Minibinder variants against bacterial ribosomal protein bL9

The target is the bacterial large ribosomal subunit protein bL9.

Target sequence: MDRKVILLADVKGVGHKNDVVSVSVGYAANYLLPQRLAIEATSERVAALSKHKTAVSQEKDVALARAQDLAAKLTGQSVTVRAKATPQGRLYGAITPDEIAAAIGSQLGVAVEKRTVSTDEPIKALGVYAIALKLNPQVTALVSVTVAEIV

Starting binder sequence: DNKIYLKMLRLIKKIYLKDSKKSKKFKRKVRKLFKKLEKKLKKMSPKQAKKYIRKVAKKFNKLAKQ

The predicted pose of the binder on its target:
């Protein structure tokens, strides 16, 4: 005989948190339910779980749309970062993601976290650079960073 | 001057090619596609190139949703 339960945690060989699974009555009664690893999958609880999953999905969709809108506003924009350089135009230290994020915040009025700033190679010279901002795992913005000499 | 927008296009290509879930055949198609996009962008005015890169980036971000 099998019994439907909703898992409250990941259970190896059975399923993941929030899965509705069929298990033996004995396994449910003697292990999953007493250990609070699952609850009975009543029609009301399954409906509530479905409603919760829909709400979480809608939240993710809103966050994605906001990131896409932000990327559309940022892409193609320019910021300037000023640094001390040698006469040959080399910097004494690489431009940090912090400096780039700060420039975006102050010059474009958009707060971005330093961790969104992607540099494949350190910026160690004056010049104009294309920089990717990974606003979330699925959304990238592209900005121009001008590294100019400090006056 | 379109150098910065060309660099941006190359960043999009690089991100696409770094995706470990994509096959070698898919990556070859991406390289061929972006070669054509780069040639087109080089012929544009700076204003057209800016609009173009914004359009490409938007399309890329929508495809990454999947």
């Amino acid at each position: 005989m099998d019994r439907k339960v909703i898992l409250l945690a990941d259970v190896k060989g059975v399923g993941h948190k929030n899965d509705v699974v069929s298990v033996s009555v004995g396994y449910a009664a003697n292990y999953l339910l007493p250990q609070r690893l699952a609850i009975e999958a009543t029609s009301e609880r399954v409906a509530a779980l479905s409603k919760h999953k829909t709400a979480v999905s809608q939240e993710k969709d809103v966050a994605l749309a906001r990131a896409q809108d932000l990327a559309a506003k940022l892409t193609g924009q320019s910021v300037t970062v000023r640094a001390k350089a040698t006469p040959q135009g080399r910097l004494y230290g690489a431009i940090t993601p912090d400096e780039i994020a700060a420039a975006i915040g102050s010059q474009l009025g958009v707060a971005v976290e330093k961790r969104t700033v992607s540099t494949d190679e350190p910026i160690k010279a004056l010049g104009v650079y294309a920089i990717a901002l990974k606003l979330n795992p699925q959304v990238t913005a592209l900005v121009s960073v001008t590294v100019a000499e400090i006056v | 001057d379109n150098k910065i927008y060309l660099k941006m296009l190359r960043l999009i290509k690089k991100i696409y090619l770094k995706d470990s879930k994509k096959s070698k055949k898919f990556k070859r198609k991406v390289r061929k596609l972006f070669k054509k996009l780069e040639k087109k962008l080089k012929k544009m005015s700076p204003k057209q190139a800016k609009k173009y890169i914004r359009k490409v980036a938007k399309k890329f971000n929508k495809l990454a949703k999947q």

All structures and outcomes here are computed predictions, and none is a laboratory measurement.

1. The first variant applies N61Y and K62A to the starting binder, the initial reference. In helix 3, Asn61 packs against target Val139 and hydrogen-bonds to the Thr140 backbone, while Lys62 grazes target Gln68. The variant ranks lower. Tyr61 lies along target residues 138–140 without that bond, and binder Ile4 loses target Tyr129. Extra packing may not compensate for the missing bond.

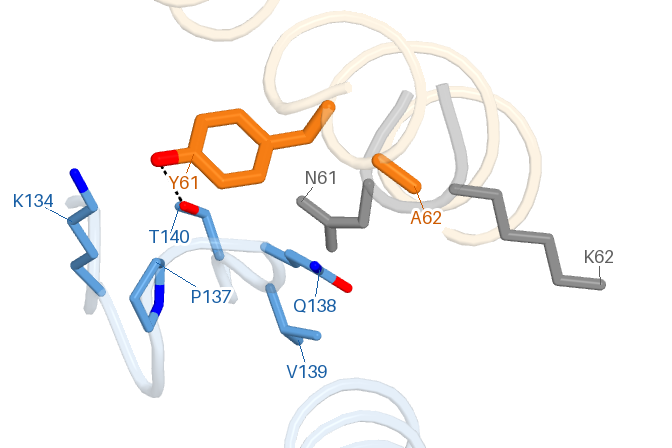
N61Y and K62A near target Gln138, Val139 and Thr140, with the old binder overlaid on the new pose (old side chains gray, new orange, target blue). Here and below, any dashes link polar atoms that lie close in one sampled model; only those that persist from model to model count as bonds in the text.

2. M8F, L11T and K62M come together. In helix 1, Met8 rests on target Gly76 and strand residues Leu142, Val143 and Ser144, and Leu11 on target Ala130, Ile131 and Leu142. Lys62 is peripheral. The replacements are predicted to destabilize the complex greatly, leaving no reliable pose. A rigid ring and a small polar residue may fit this largely nonpolar patch poorly.

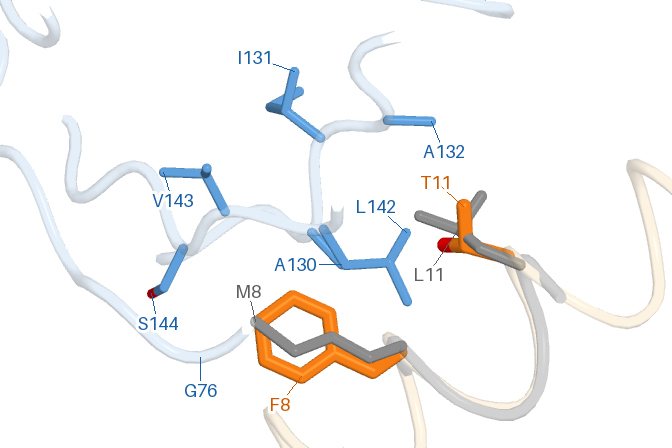
M8F and L11T beside target Ala130, Ile131 and Leu142.

3. K14L, R54H and N61K replace three polar contacts. Lys14 forms a salt bridge with target Asp120, Arg54 hydrogen-bonds to the backbone of target Ala72 and Thr75, and Asn61 to that of Thr140. This variant ranks far lower and cannot be placed with confidence. Leucine cannot form a salt bridge and histidine lacks arginine's reach, but the effects are not separable.

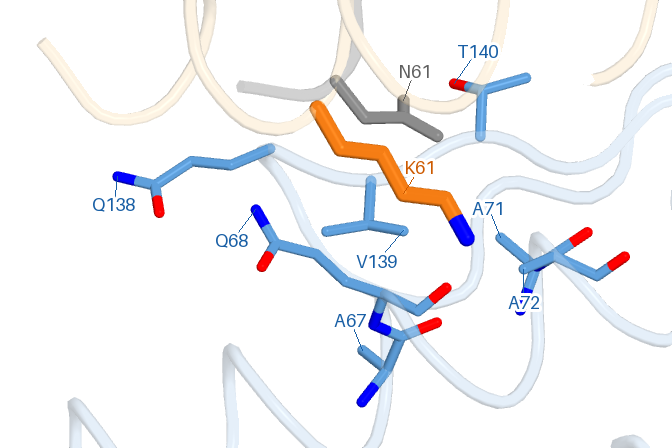
N61K near target Val139 and Thr140, overlaid on the earlier pose.

4. Next are K7R, D19K and K65A. Lys7 hydrogen-bonds to the backbone of target Val128, Asp19 has no stable partner, and Lys65 leans on target Leu64. The variant ranks higher and becomes the reference. Arg7 and Ala65 preserve their contacts, while Lys19 adds a hydrogen bond to the backbone of target Pro137. That bond is a plausible contributor, though no replacement is tested alone.

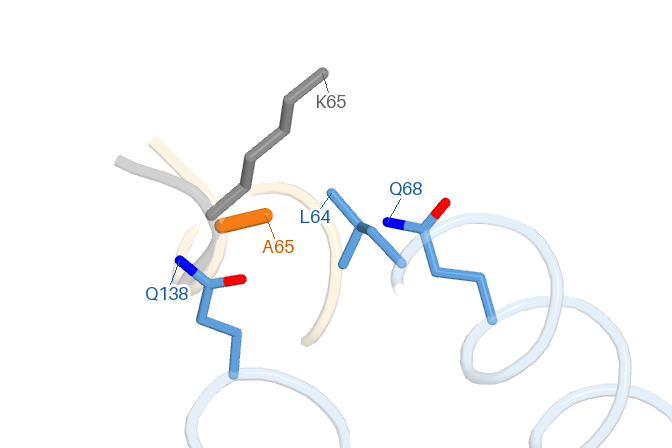
K65A beside target Leu64, Gln68 and Gln138.

5. K32R, K50R and R54K exchange basic residues. Lys32 in helix 2 makes no lasting target contact, Lys50 touches target Gly76, and Arg54 bonds to the Ala72 and Thr75 backbone. The ranking is essentially unchanged, so the reference stays. Arg50 gains a backbone bond to Gly76, while Lys54 retains only packing on Thr75. The gain and loss may cancel, or both may matter little.

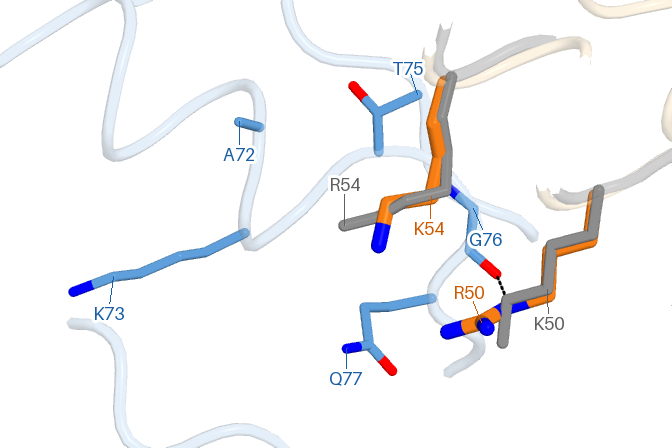
R54K and K50R near target Ala72, Thr75 and Gly76.

6. M8V, I15M and N61G alter both contact helices. Met8 covers target residues 142–144, Ile15 brushes target Ala132 and Thr140, and Asn61 bonds to the Thr140 backbone. A large predicted destabilization follows, with no dependable pose. Valine is shorter than methionine and glycine has no side chain, so two anchors are probably weakened at once.

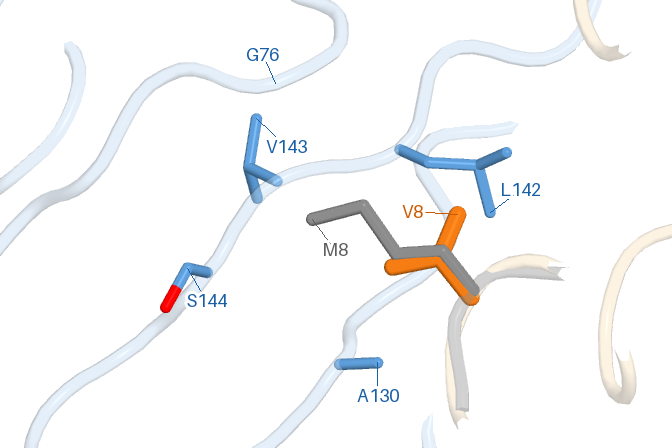
M8V beside target Leu142, Val143 and Ser144, overlaid on the earlier pose.

7. R54Y, N61I and A64E all fall in helix 3. Arg54 and Asn61 supply its hydrogen bonds to the target backbone, and Ala64 lightly touches target Gln138. The variant ranks much lower, and its placement is uncertain. Isoleucine's side chain cannot hydrogen-bond and tyrosine is a poor mimic of arginine, which may leave this helix unanchored.

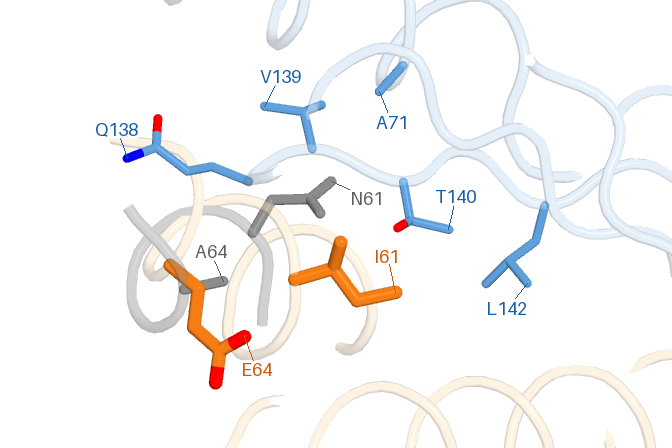
N61I and A64E near target Gln138, Val139 and Thr140, overlaid on the earlier pose.

8. This variant carries Y5D, R7E and F60Y. Of the old residues, only Arg7 steadily contacts the target, through the Val128 backbone. The set is predicted to destabilize the complex strongly. Glu7 merely skims Val128 and Ala130, and binder Ile4 loses target Ser144, although Ala65 gains target Gln138. Glutamate cannot donate the lost hydrogen bond; Asp5 and Tyr60 remain off the interface but could affect the binder's fold.

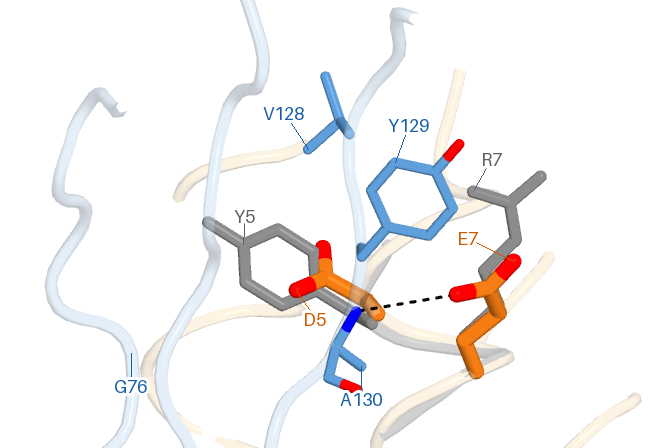
R7E and Y5D near target Val128, Tyr129 and Ala130.

9. M8L is paired with R54Y. Met8 lies against target residues 142–144, and Arg54 against Ala72 and Thr75. The pair ranks far below the reference, with no trustworthy pose. Branched leucine may not follow the strand as flexible methionine does, but Tyr54 could also account for the result.

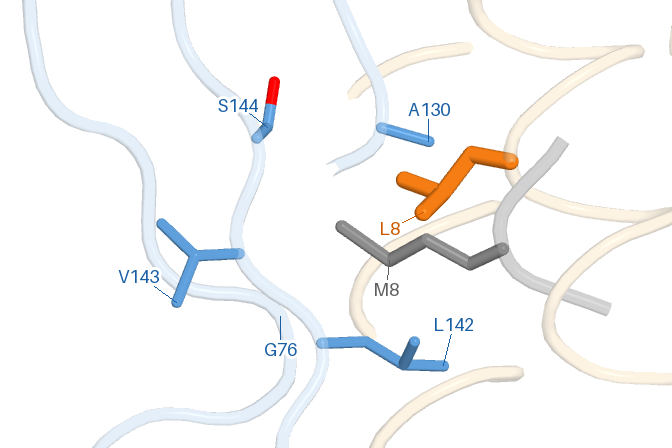
M8L beside target Leu142, Val143 and Ser144.

10. I12G and I53L replace two isoleucines. Ile12 packs against target Leu142, while Ile53 only just reaches target Thr75. Together they are predicted to stabilize the complex, and this variant becomes the reference. Leu53 now packs on Thr75, and Gly12 has little contact with Leu142. Leucine's shape may suit Thr75 better, or removing bulk at 12 may let the helices settle.

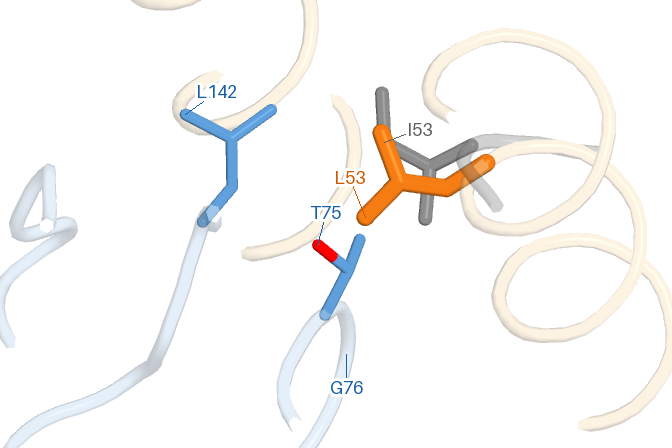
I53L beside target Thr75, Gly76 and Leu142.

11. G12K accompanies R54Y. Gly12 hardly touches target Leu142, and Arg54 holds its two backbone bonds. The variant ranks far lower. Lys12 packs on Leu142 and hydrogen-bonds to target Thr140, but Tyr54 only packs on target Ala72, and binder Leu53 loses Thr75. Since all three Tyr54 variants fare badly, disruption around Thr75 is a likely cause, though Lys12 may contribute.

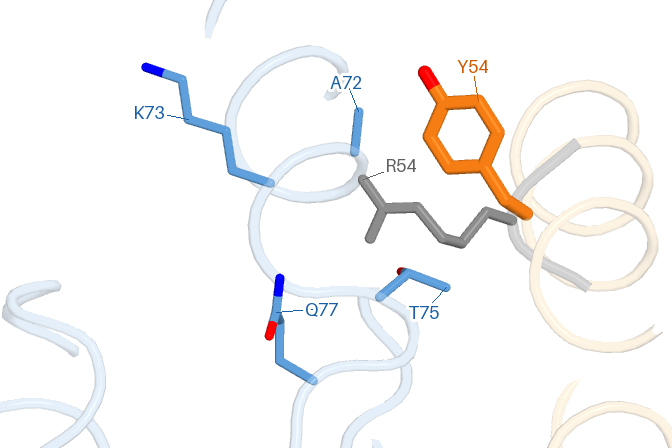
R54Y near target Ala72, Lys73 and Thr75.

12. M8R and L53D introduce charges. Met8 sits on target Gly76 and residues 142–144, and Leu53 on target Thr75. The complex is predicted to be greatly destabilized, and no convincing pose emerges. Burying charged groups at these packing sites probably carries a high desolvation cost.

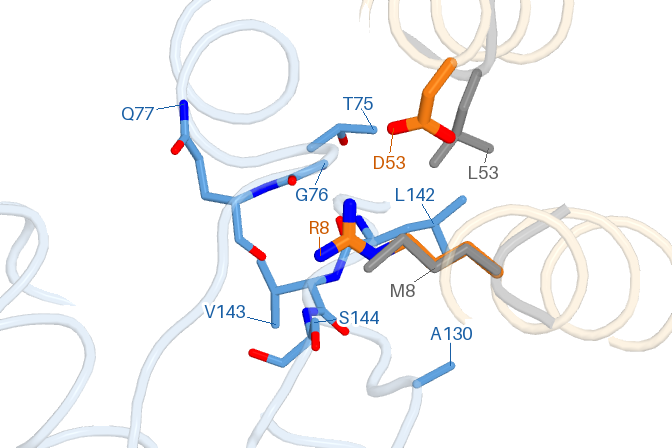
M8R and L53D near target Thr75, Gly76 and Leu142, overlaid on the earlier pose.

13. K36R and K50R lengthen two basic side chains. Lys36 has no regular target partner, and Lys50 grazes target Gly76 and Gln77. The variant ranks level with the reference and is not kept. Arg36 stays off the interface, while Arg50 packs on Gly76 and bonds to its backbone. This bond apparently adds little, perhaps because water competes for it.

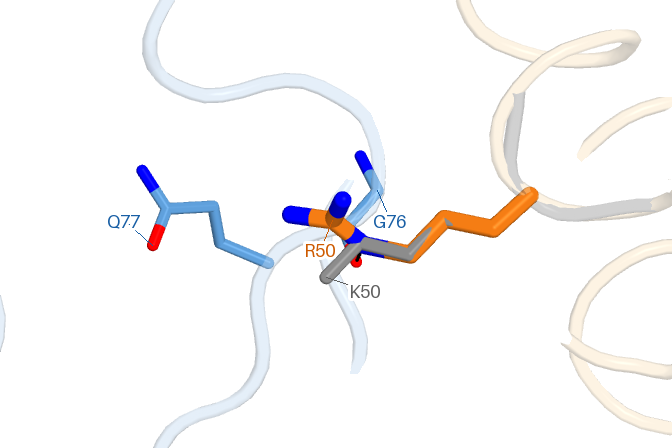
K50R beside target Gly76 and Gln77.

14. L33A, Y52L and R54K follow. Leu33 and Tyr52 make no steady target contact, whereas Arg54 bonds to target Ala72 and Thr75. The ranking barely moves, and the reference stands. Ala33 and Leu52 gain no contacts, and this time Lys54 keeps both backbone bonds and the Thr75 packing. Either long, basic side chain seems adequate here.

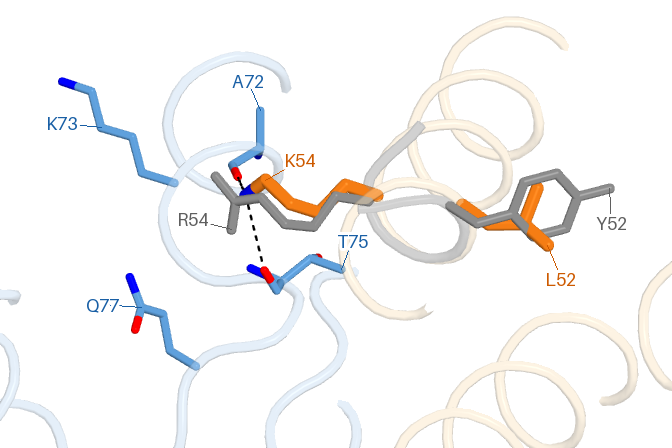
R54K and Y52L near target Ala72 and Thr75.

15. G12W, N61H and A65L add bulk. Gly12 is in slight contact with target Leu142, Asn61 engages target Val139 and Thr140, and Ala65 touches target Leu64. The result ranks far lower. Trp12 packs on Thr140 and Leu142, but His61 loses the backbone bond and Leu65 leaves Leu64. Binder Leu11 trades Leu142 for Asp120, while Leu53 gains Leu142 and Arg54 bonds to the target Lys73 backbone. The larger residues appear to shift the binder.

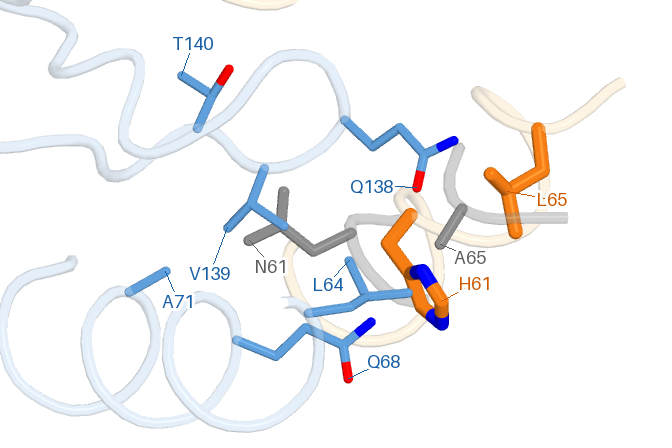
N61H and A65L near target Leu64, Gln68 and Thr140.

16. L11A is combined with K50R. Leu11 packs on target Ala130, Ile131, Ala132 and Leu142, and Lys50 brushes Gly76 and Gln77. Strong destabilization is predicted. Ala11 scarcely reaches Leu142, while Arg50 hydrogen-bonds to Gly76 and Gln77. Because both earlier K50R variants are neutral, the lost leucine packing is the probable cause.

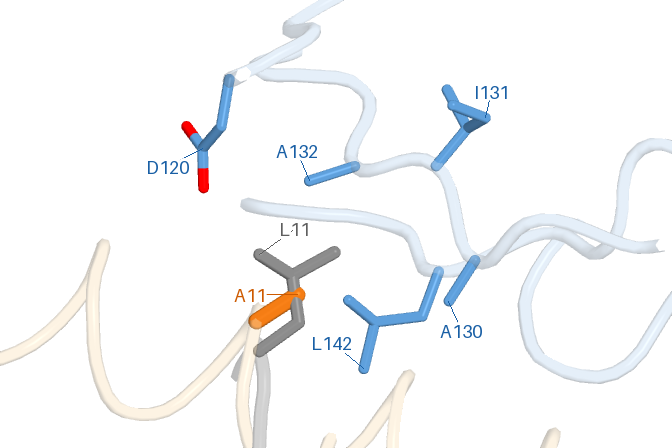
L11A beside target Ala130, Ile131, Ala132 and Leu142.

The best design is variant 10, carrying K7R, I12G, D19K, I53L and K65A. It ranks higher than the start and has a confidently predicted interface.

Final binder sequence: DNKIYLRMLRLGKKIYLKKSKKSKKFKRKVRKLFKKLEKKLKKMSPKQAKKYLRKVAKKFNKLAAQ

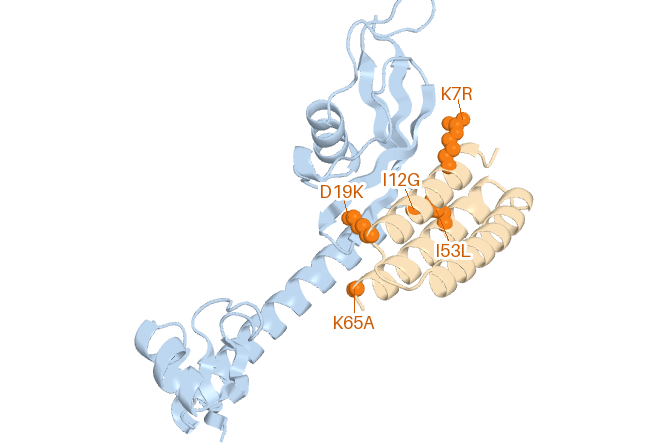
The final complex, with the target pale blue, the binder pale orange and changed side chains as orange spheres.

The predictions favor nonpolar side chains from helix 1 on the target strands at 128–132 and 142–144: Ile4, Met8 and Leu11. Leu11 has the clearest support, and every variant replacing Met8 loses its pose, though always alongside other replacements. Around this core, the favored design uses basic residues: Arg7 at the target Val128 backbone, Lys14 at Asp120 and Lys19 at the Pro137 backbone.

On helix 3, the predictions favor Leu53 against target Thr75, arginine or lysine at 54 near Ala72 and Thr75, and Asn61 bonding to the Thr140 backbone. Small residues suffice at binder positions 12 and 65. They disfavor variants with charges at 8 or 53, an acid at 7, a smaller residue at 11, a ring at 54, tryptophan or lysine at 12, or any tested substitute for Asn61. Added contacts at position 50 bring no evident predicted gain.